# Mutating a minibinder against a DUF7344 protein

Our target was a DUF7344 domain-containing protein from Natrialbaceae: MIGHSPEGDVVRYSDSDNQSLEVVFGLLANQRRRYVLMCLIDHSEAIALADLAEDVAVRGNKGAITEISKEKVRTIHTSLYHTHIPKLVEAGAVEYDQDRDLVRTSETSERVQHLLSIAADGEEDR

We began with this 65-residue minibinder: QTIEEEIFPGAIFTLRPEENGDADEEIVTLTLRYRRLVATIPKVTPSGARELIYIFLKFLEEKNQ

A model of the two together, with the target as the first chain:
């Protein structure tokens, strides 16, 4: 066996809330990722990535009186596929079934949902 | 220049400008600290940082109940 188990040296100073908090704030720092999470929470089931891109585009168009172009949706879709979905999956906030192209929220993401609701309330008060 | 401000006693944020080449968009590294809680979020815009500072403040208010 080649490799070092991290479990062999328990660090008592480690604060799991701190590490989880840093990960969650990193996810919430980007507006497009916030919209992704908000859209997925509104859905009880997994949705196609293309549909998610449209929902994100609609949410980002709040207060604007402009039609959403296909090019804007395609740009959002590309950024979700290459950047944002991978980051959200790596952090455990969403699940992506690449074979079916379906995305859903992770059931273990209570902290993400809580902090996201705080962020959403601030935006609505504007 | 690095900006550091205390939100309330013991709760501090730090904004450090990041090098972004000749990009037009400013980015900063945001550090949030309270007691043993430390979160460092790189490559955020100032507006994103302001939103995170707000969220952090509300989160701490809930924890201090």
């Amino acid at each position: 066996m080649i490799g070092h188990s991290p479990e062999g040296d328990v660090v008592r100073y480690s604060d799991s809330d701190n590490q989880s908090l840093e990960v969650v704030f990193g996810l919430l720092a980007n507006q497009r990722r916030r919209y992704v999470l908000m859209c997925l929470i509104d859905h009880s089931e997994a949705i196609a990535l293309a549909d998610l891109a449209e929902d994100v585009a609609v949410r980002g168009n709040k207060g604007a009186i402009t039609e959403i172009s296909k090019e804007k949706v395609r740009t959002i879709h590309t950024s979700l596929y290459h950047t944002h979905i991978p980051k959200l999956v790596e952090a455990g906030a969403v699940e992506y079934d690449q074979d079916r192209d379906l995305v859903r929220t992770s059931e273990t993401s209570e902290r993400v949902q809580h902090l996201l609701s705080i962020a959403a309330d601030g935006e609505e008060d504007r | 220049q690095t900006i550091e401000e205390e939100i309330f006693p013991g709760a501090i944020f730090t904004l450090r400008p990041e090098e972004n080449g000749d990009a037009d968009e400013e980015i900063v590294t945001l550090t949030l600290r309270y007691r043993r809680l430390v979160a460092t979020i790189p490559k955020v815009t100032p507006s994103g940082a302001r939103e995170l500072i707000y969220i952090f403040l509300k989160f701490l208010e809930e924890k201090n109940q």

The site was a largely helical patch of the target, where F25 lay among the nonpolar L21, L28, A29, L115 and I118, bordered by E22, R34, H114 and E123. The binder covered it with a helix and part of a sheet.

All structures and outcomes here came from computation, not measurement, and real binding may differ. Each trial mutated the best design so far, which we'll call the parent.

## Trial 1: L32A, I41F, F59L

Together, L32A, I41F and F59L gave a predicted loss. In the parent, strand residues L32 and I41 rested on target F25, while helix residue F59 met target L21 and L115. The variant could not be placed reliably, but shrinking two side chains and enlarging another may have spoiled the fit.

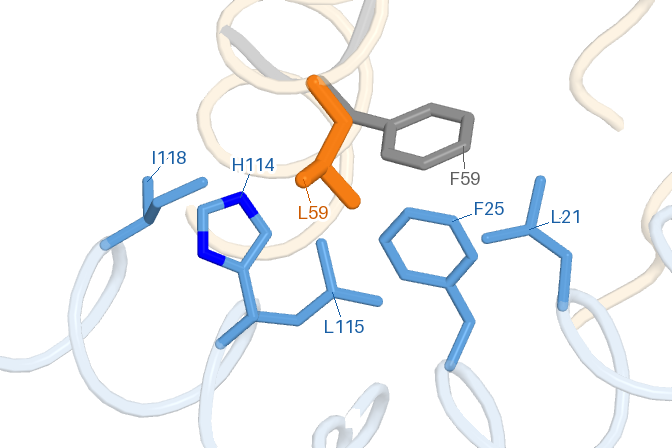
F59L overlaid on the parent's pose, with the old side chain gray, the new one orange, and target residues including L21 and L115 blue. Here and below, any dashes link polar atoms that lie close in one sampled model; only those that persist from model to model count as bonds in the text.

## Trial 2: E51R, F59H

With E51R and F59H, the design was predicted to bind worse. Binder E51 had formed a salt bridge with target R34, though it also lay near the like-charged E123. No dependable pose emerged. Arginine might have repelled R34, or histidine might have been too polar for F59's hydrophobic surroundings.

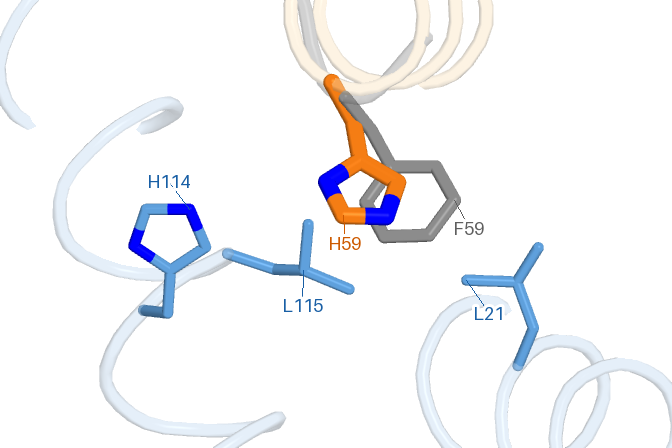
F59H on the parent's pose, beside target L21, H114 and L115.

## Trial 3: R36L, L37Y, E62D

R36L, L37Y and E62D were predicted to destabilize the complex. Binder R36 and L37 had only grazed the target around N18, whereas E62 hydrogen-bonded to target H114. The shorter aspartate may have fallen out of reach, but the new pose was too uncertain to tell.

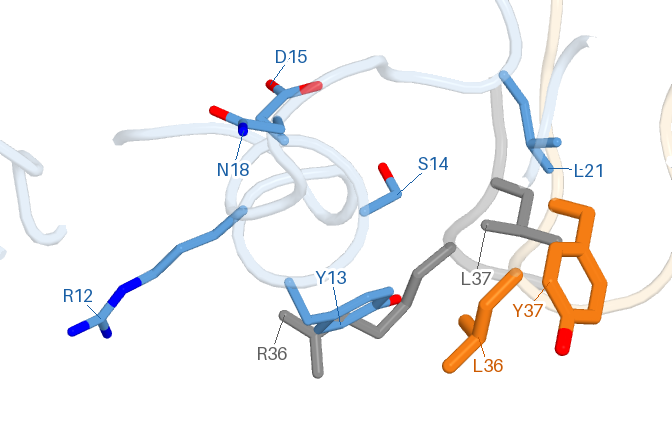
L37Y and R36L near target Y13, N18 and L21.

## Trial 4: V38E, L52Y, E62N

V38E, L52Y and E62N brought a large predicted loss. On the binder's helix, L52 had nestled against target F25, L28 and A29, perhaps too snugly to allow a tyrosine. V38 and E62 had both made hydrogen bonds to the target, and without a credible new pose, neither of their mutations could be ruled out.

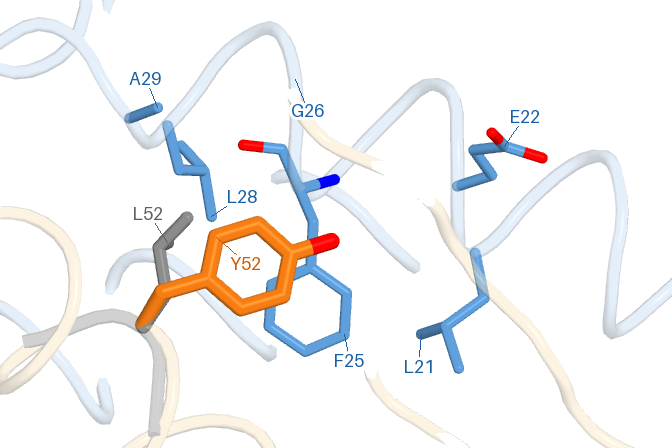
L52Y on the parent's pose, among target F25, L28 and A29.

## Trial 5: V38S, T40K, F56L

The variant carrying V38S, T40K and F56L was predicted to bind far worse. Binder V38 and T40 had made backbone hydrogen bonds to target N18 and E22, and F56 had touched target F25. The new arrangement was unresolved. Backbone bonds can survive a side-chain swap, but serine might have loosened the strand, and leucine gave up an aromatic ring.

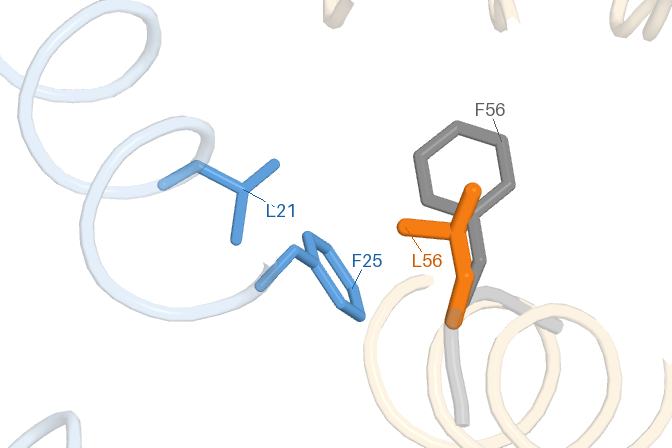
F56L on the parent's pose, with target L21 and F25.

## Trial 6: L32A, Y54R

Pairing L32A with Y54R produced a predicted loss. Binder L32 had contacted target F25, and Y54 had lain over target G122. Glycine leaves backbone exposed for a flat ring to cover, so both mutations may have cost packing, although the variant's position remained uncertain.

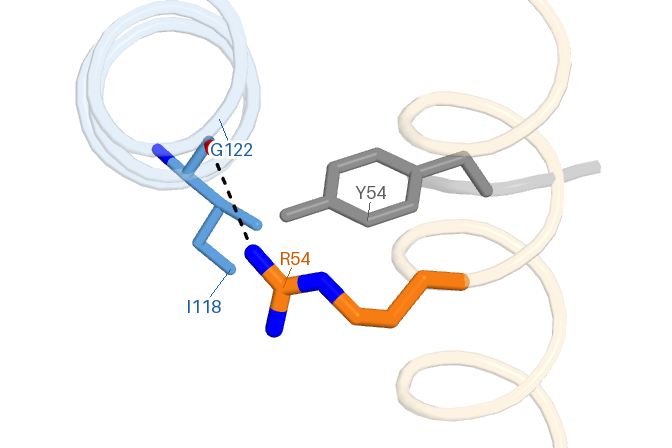
Y54R beside target I118 and G122.

## Trial 7: L32F, I55N

L32F and I55N were predicted to destabilize the complex severely. Binder I55 had sat at the heart of the site, bridging target F25, L115, I118 and A119. There was no trustworthy pose to inspect, but burying a polar amide there would probably be costly. The larger ring at binder position 32 could also have crowded F25.

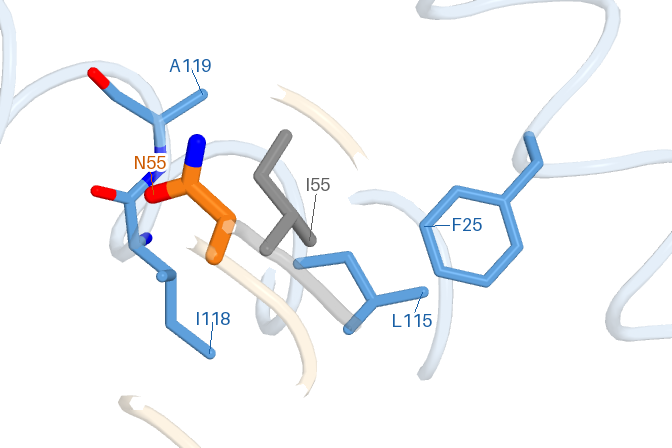
I55N on the parent's pose, facing target F25, L115, I118 and A119.

## Trial 8: F56H, F59L, E62D

Combining F56H, F59L and E62D led to a large predicted loss. These helix positions had met target F25, the L21 and L115 pair, and H114, respectively. Replacing both phenylalanines plausibly eroded the helix's hydrophobic face, though the new contacts could not be established.

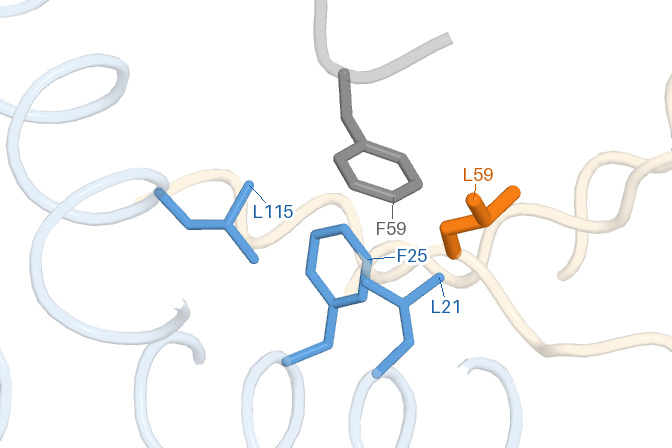
F59L on the parent's pose, near target L21, F25 and L115.

## Trial 9: R36Q, I41F

After R36Q and I41F, the design was predicted to bind worse. Binder loop residue R36 had only brushed target Y13 and N18, while I41 leaned on target F25. That made the bulkier phenylalanine the likelier cause, but no reliable pose confirmed it.

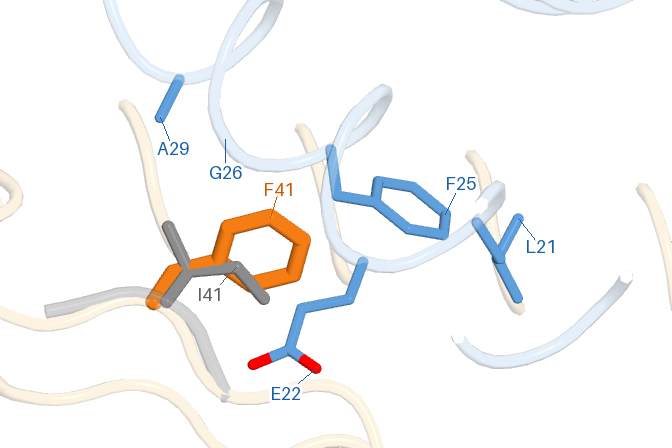
I41F on the parent's pose, by target F25, G26 and A29.

## Trial 10: T40V, I41V, V44L

T40V, I41V and V44L added up to a predicted loss. This binder strand had run past target E22, F25 and A29, and the variant had no clear placement. All three replacements were nonpolar, suggesting that hydrophobicity alone was not enough along this strand.

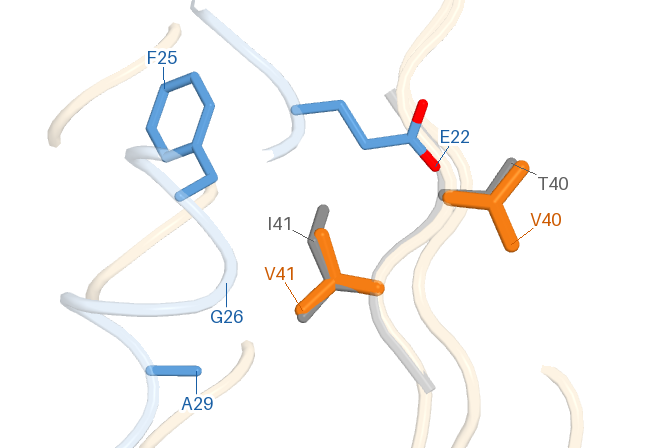
I41V and T40V on the parent's pose, alongside target E22, F25 and A29.

## Trial 11: V38Y, I41Y

Two tyrosines, V38Y and I41Y, were predicted to destabilize the complex greatly. Binder V38 had made a backbone hydrogen bond to target N18, and I41 had adjoined target F25. Large rings may have held the strand away from the target, but the modelled pose was too doubtful to say.

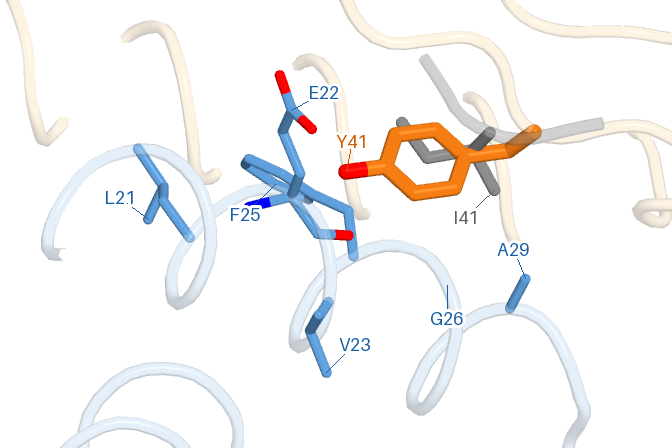
I41Y near target E22, F25 and G26.

## Trial 12: E26P, G48D

E26P and G48D yielded a large predicted gain, and this variant replaced the starting design as parent. On the binder's helix, G48 had scarcely reached target A29. Aspartate now contacted A29 and N30, hydrogen-bonded to the backbone of Q31, and formed a salt bridge with R34. A short, negative side chain seemed well matched to this polar rim.

Binder loop position 26 had no lasting target contact before or after. The contacts therefore pointed to D48, although proline may have helped by stiffening the loop.

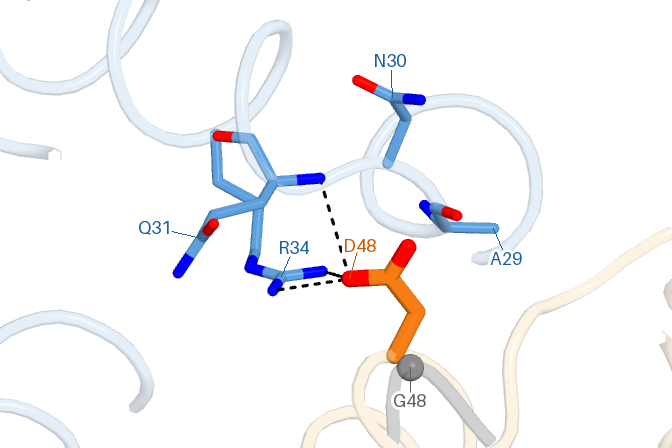
G48D with target A29, N30, Q31 and R34.

## Trial 13: L37F, D48P

With L37F and D48P, the design was predicted to bind far worse. In the new parent, L37 lay against target N18 and L21. The variant could not be positioned with confidence, but proline cannot reproduce D48's side-chain bonds to target Q31 and R34. Extra bulk at binder position 37 may have contributed too.

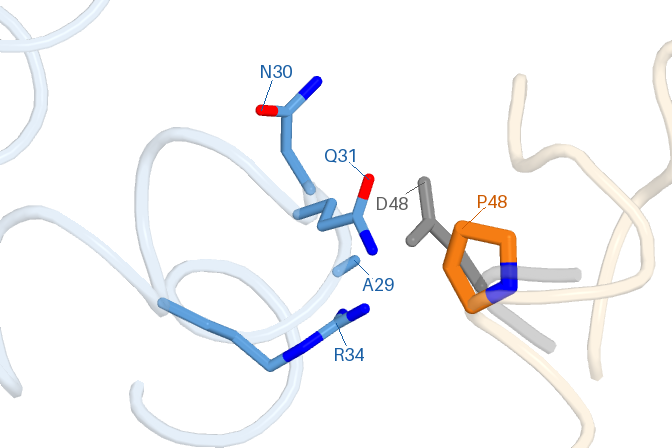
D48P on the parent's pose, beside target A29, N30, Q31 and R34.

## Trial 14: I41S, E51Q

I41S and E51Q resulted in a large predicted loss. Binder I41 had covered target F25 and G26, whereas serine kept no steady contact. In this parent, E51 touched target R34 and E123 and formed a salt bridge with R126; glutamine retained only the R34 contact. Removing a like charge near E123, and gaining a contact between binder P42 and target A29, apparently did not compensate.

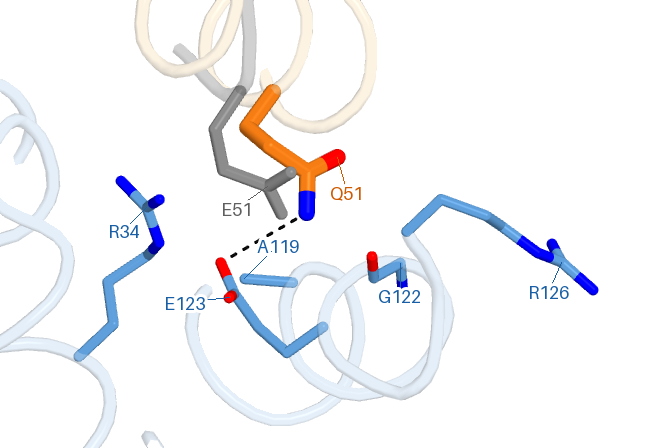
E51Q among target R34, E123 and R126.

## Trial 15: A39I, E51M, K63L

A39I, E51M and K63L were predicted to stabilize the complex, and all three were carried forward. On the binder's strand, A39 had touched only target E22, while isoleucine also reached L21 and F25. Methionine at binder position 51 gave up the salt bridge to target R126, but shed the like charge near E123 and lay along R34, A119, G122 and E123.

Binder position 63 had no steady target contact in either form. Broader packing at positions 39 and 51 was the plausible explanation, though their shares could not be separated.

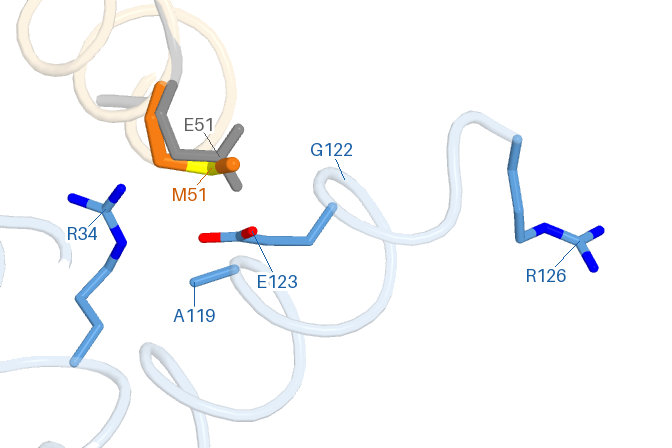
E51M with target R34, A119, G122, E123 and R126.

## Trial 16: Y54Q, I55V, F56K

The helix mutations Y54Q, I55V and F56K were predicted to destabilize the complex sharply. Binder Y54 had covered target I118 and G122, but glutamine merely skimmed I118. V55 kept isoleucine's partners with less bulk, and K56 still met target F25, presumably bringing a charge into hydrophobic surroundings. The binder's strand was affected too: L37 lost contact with target L21, and I41 with target G26.

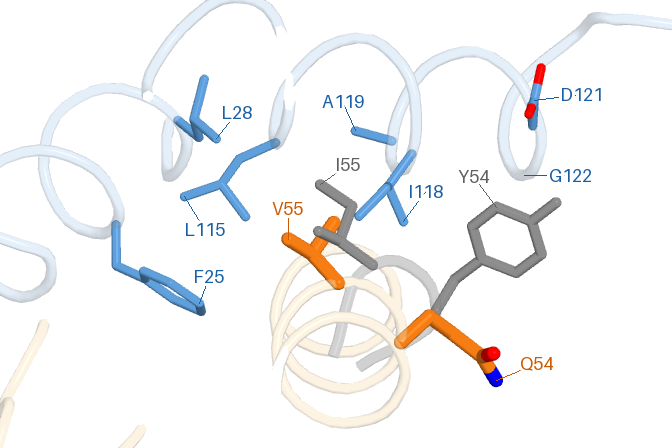
I55V and Y54Q facing target F25, L115, I118 and G122.

## Trial 17: D48Q, E62F

D48Q and E62F left predicted binding about unchanged, so the parent stayed. Binder Q48 touched only target A29, giving up aspartate's links to N30, Q31 and R34, and binder L52 lost target L28. Binder F62 rested against target H114 in place of the hydrogen bond. That ring may have offset the losses, but the contacts did not clearly explain the tie.

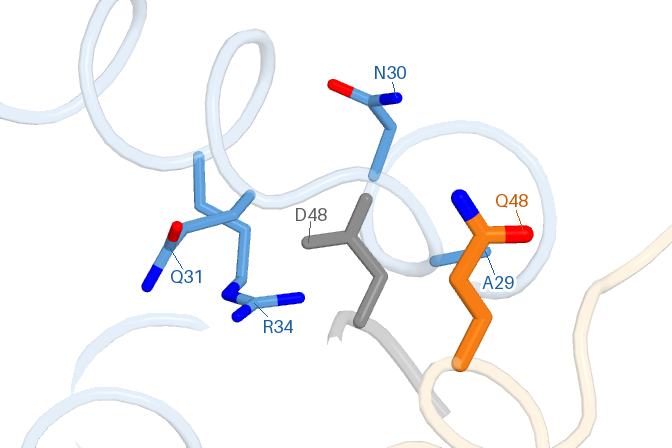
D48Q near target A29, N30, Q31 and R34.

## What this target wants from a binder

The best design came from trial 15. It carried E26P, A39I, G48D, E51M and K63L, and was predicted to bind far better than the start, with a confidently modelled interface.

Its sequence was: QTIEEEIFPGAIFTLRPEENGDADEPIVTLTLRYRRLVITIPKVTPSDARMLIYIFLKFLEELNQ

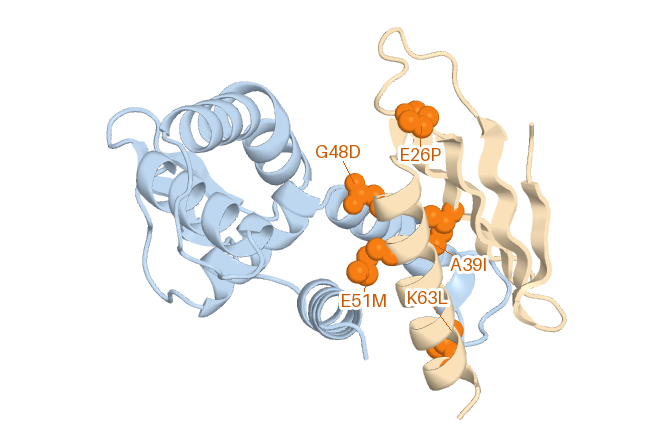
The final complex, with the target pale blue, the binder pale orange, and side chains that differ from the start as orange spheres.

The predictions favored a close hydrophobic fit around target F25, supplied by binder L32, I39, I41, L52, I55 and F56. Binder Y54, I55 and F59 extended that surface over target L115, I118 and G122. At the rim, they favored aspartate at binder position 48, facing target Q31 and R34, and a long, nonpolar methionine at 51. Binder T40 and E62 added hydrogen bonds to target E22 and H114, though positions 48 and 62 tolerated one joint replacement.

The predictions argued against polar or charged residues at binder positions 55, 56 and 59, tyrosine at 52, loss of the ring at 54, and either aromatic or smaller side chains at 32 and 41. Because mutations always came in groups, these preferences remained inferences. Overall, the favored binder kept its hydrophobic center intact and gained contacts where glycine and alanine had left room.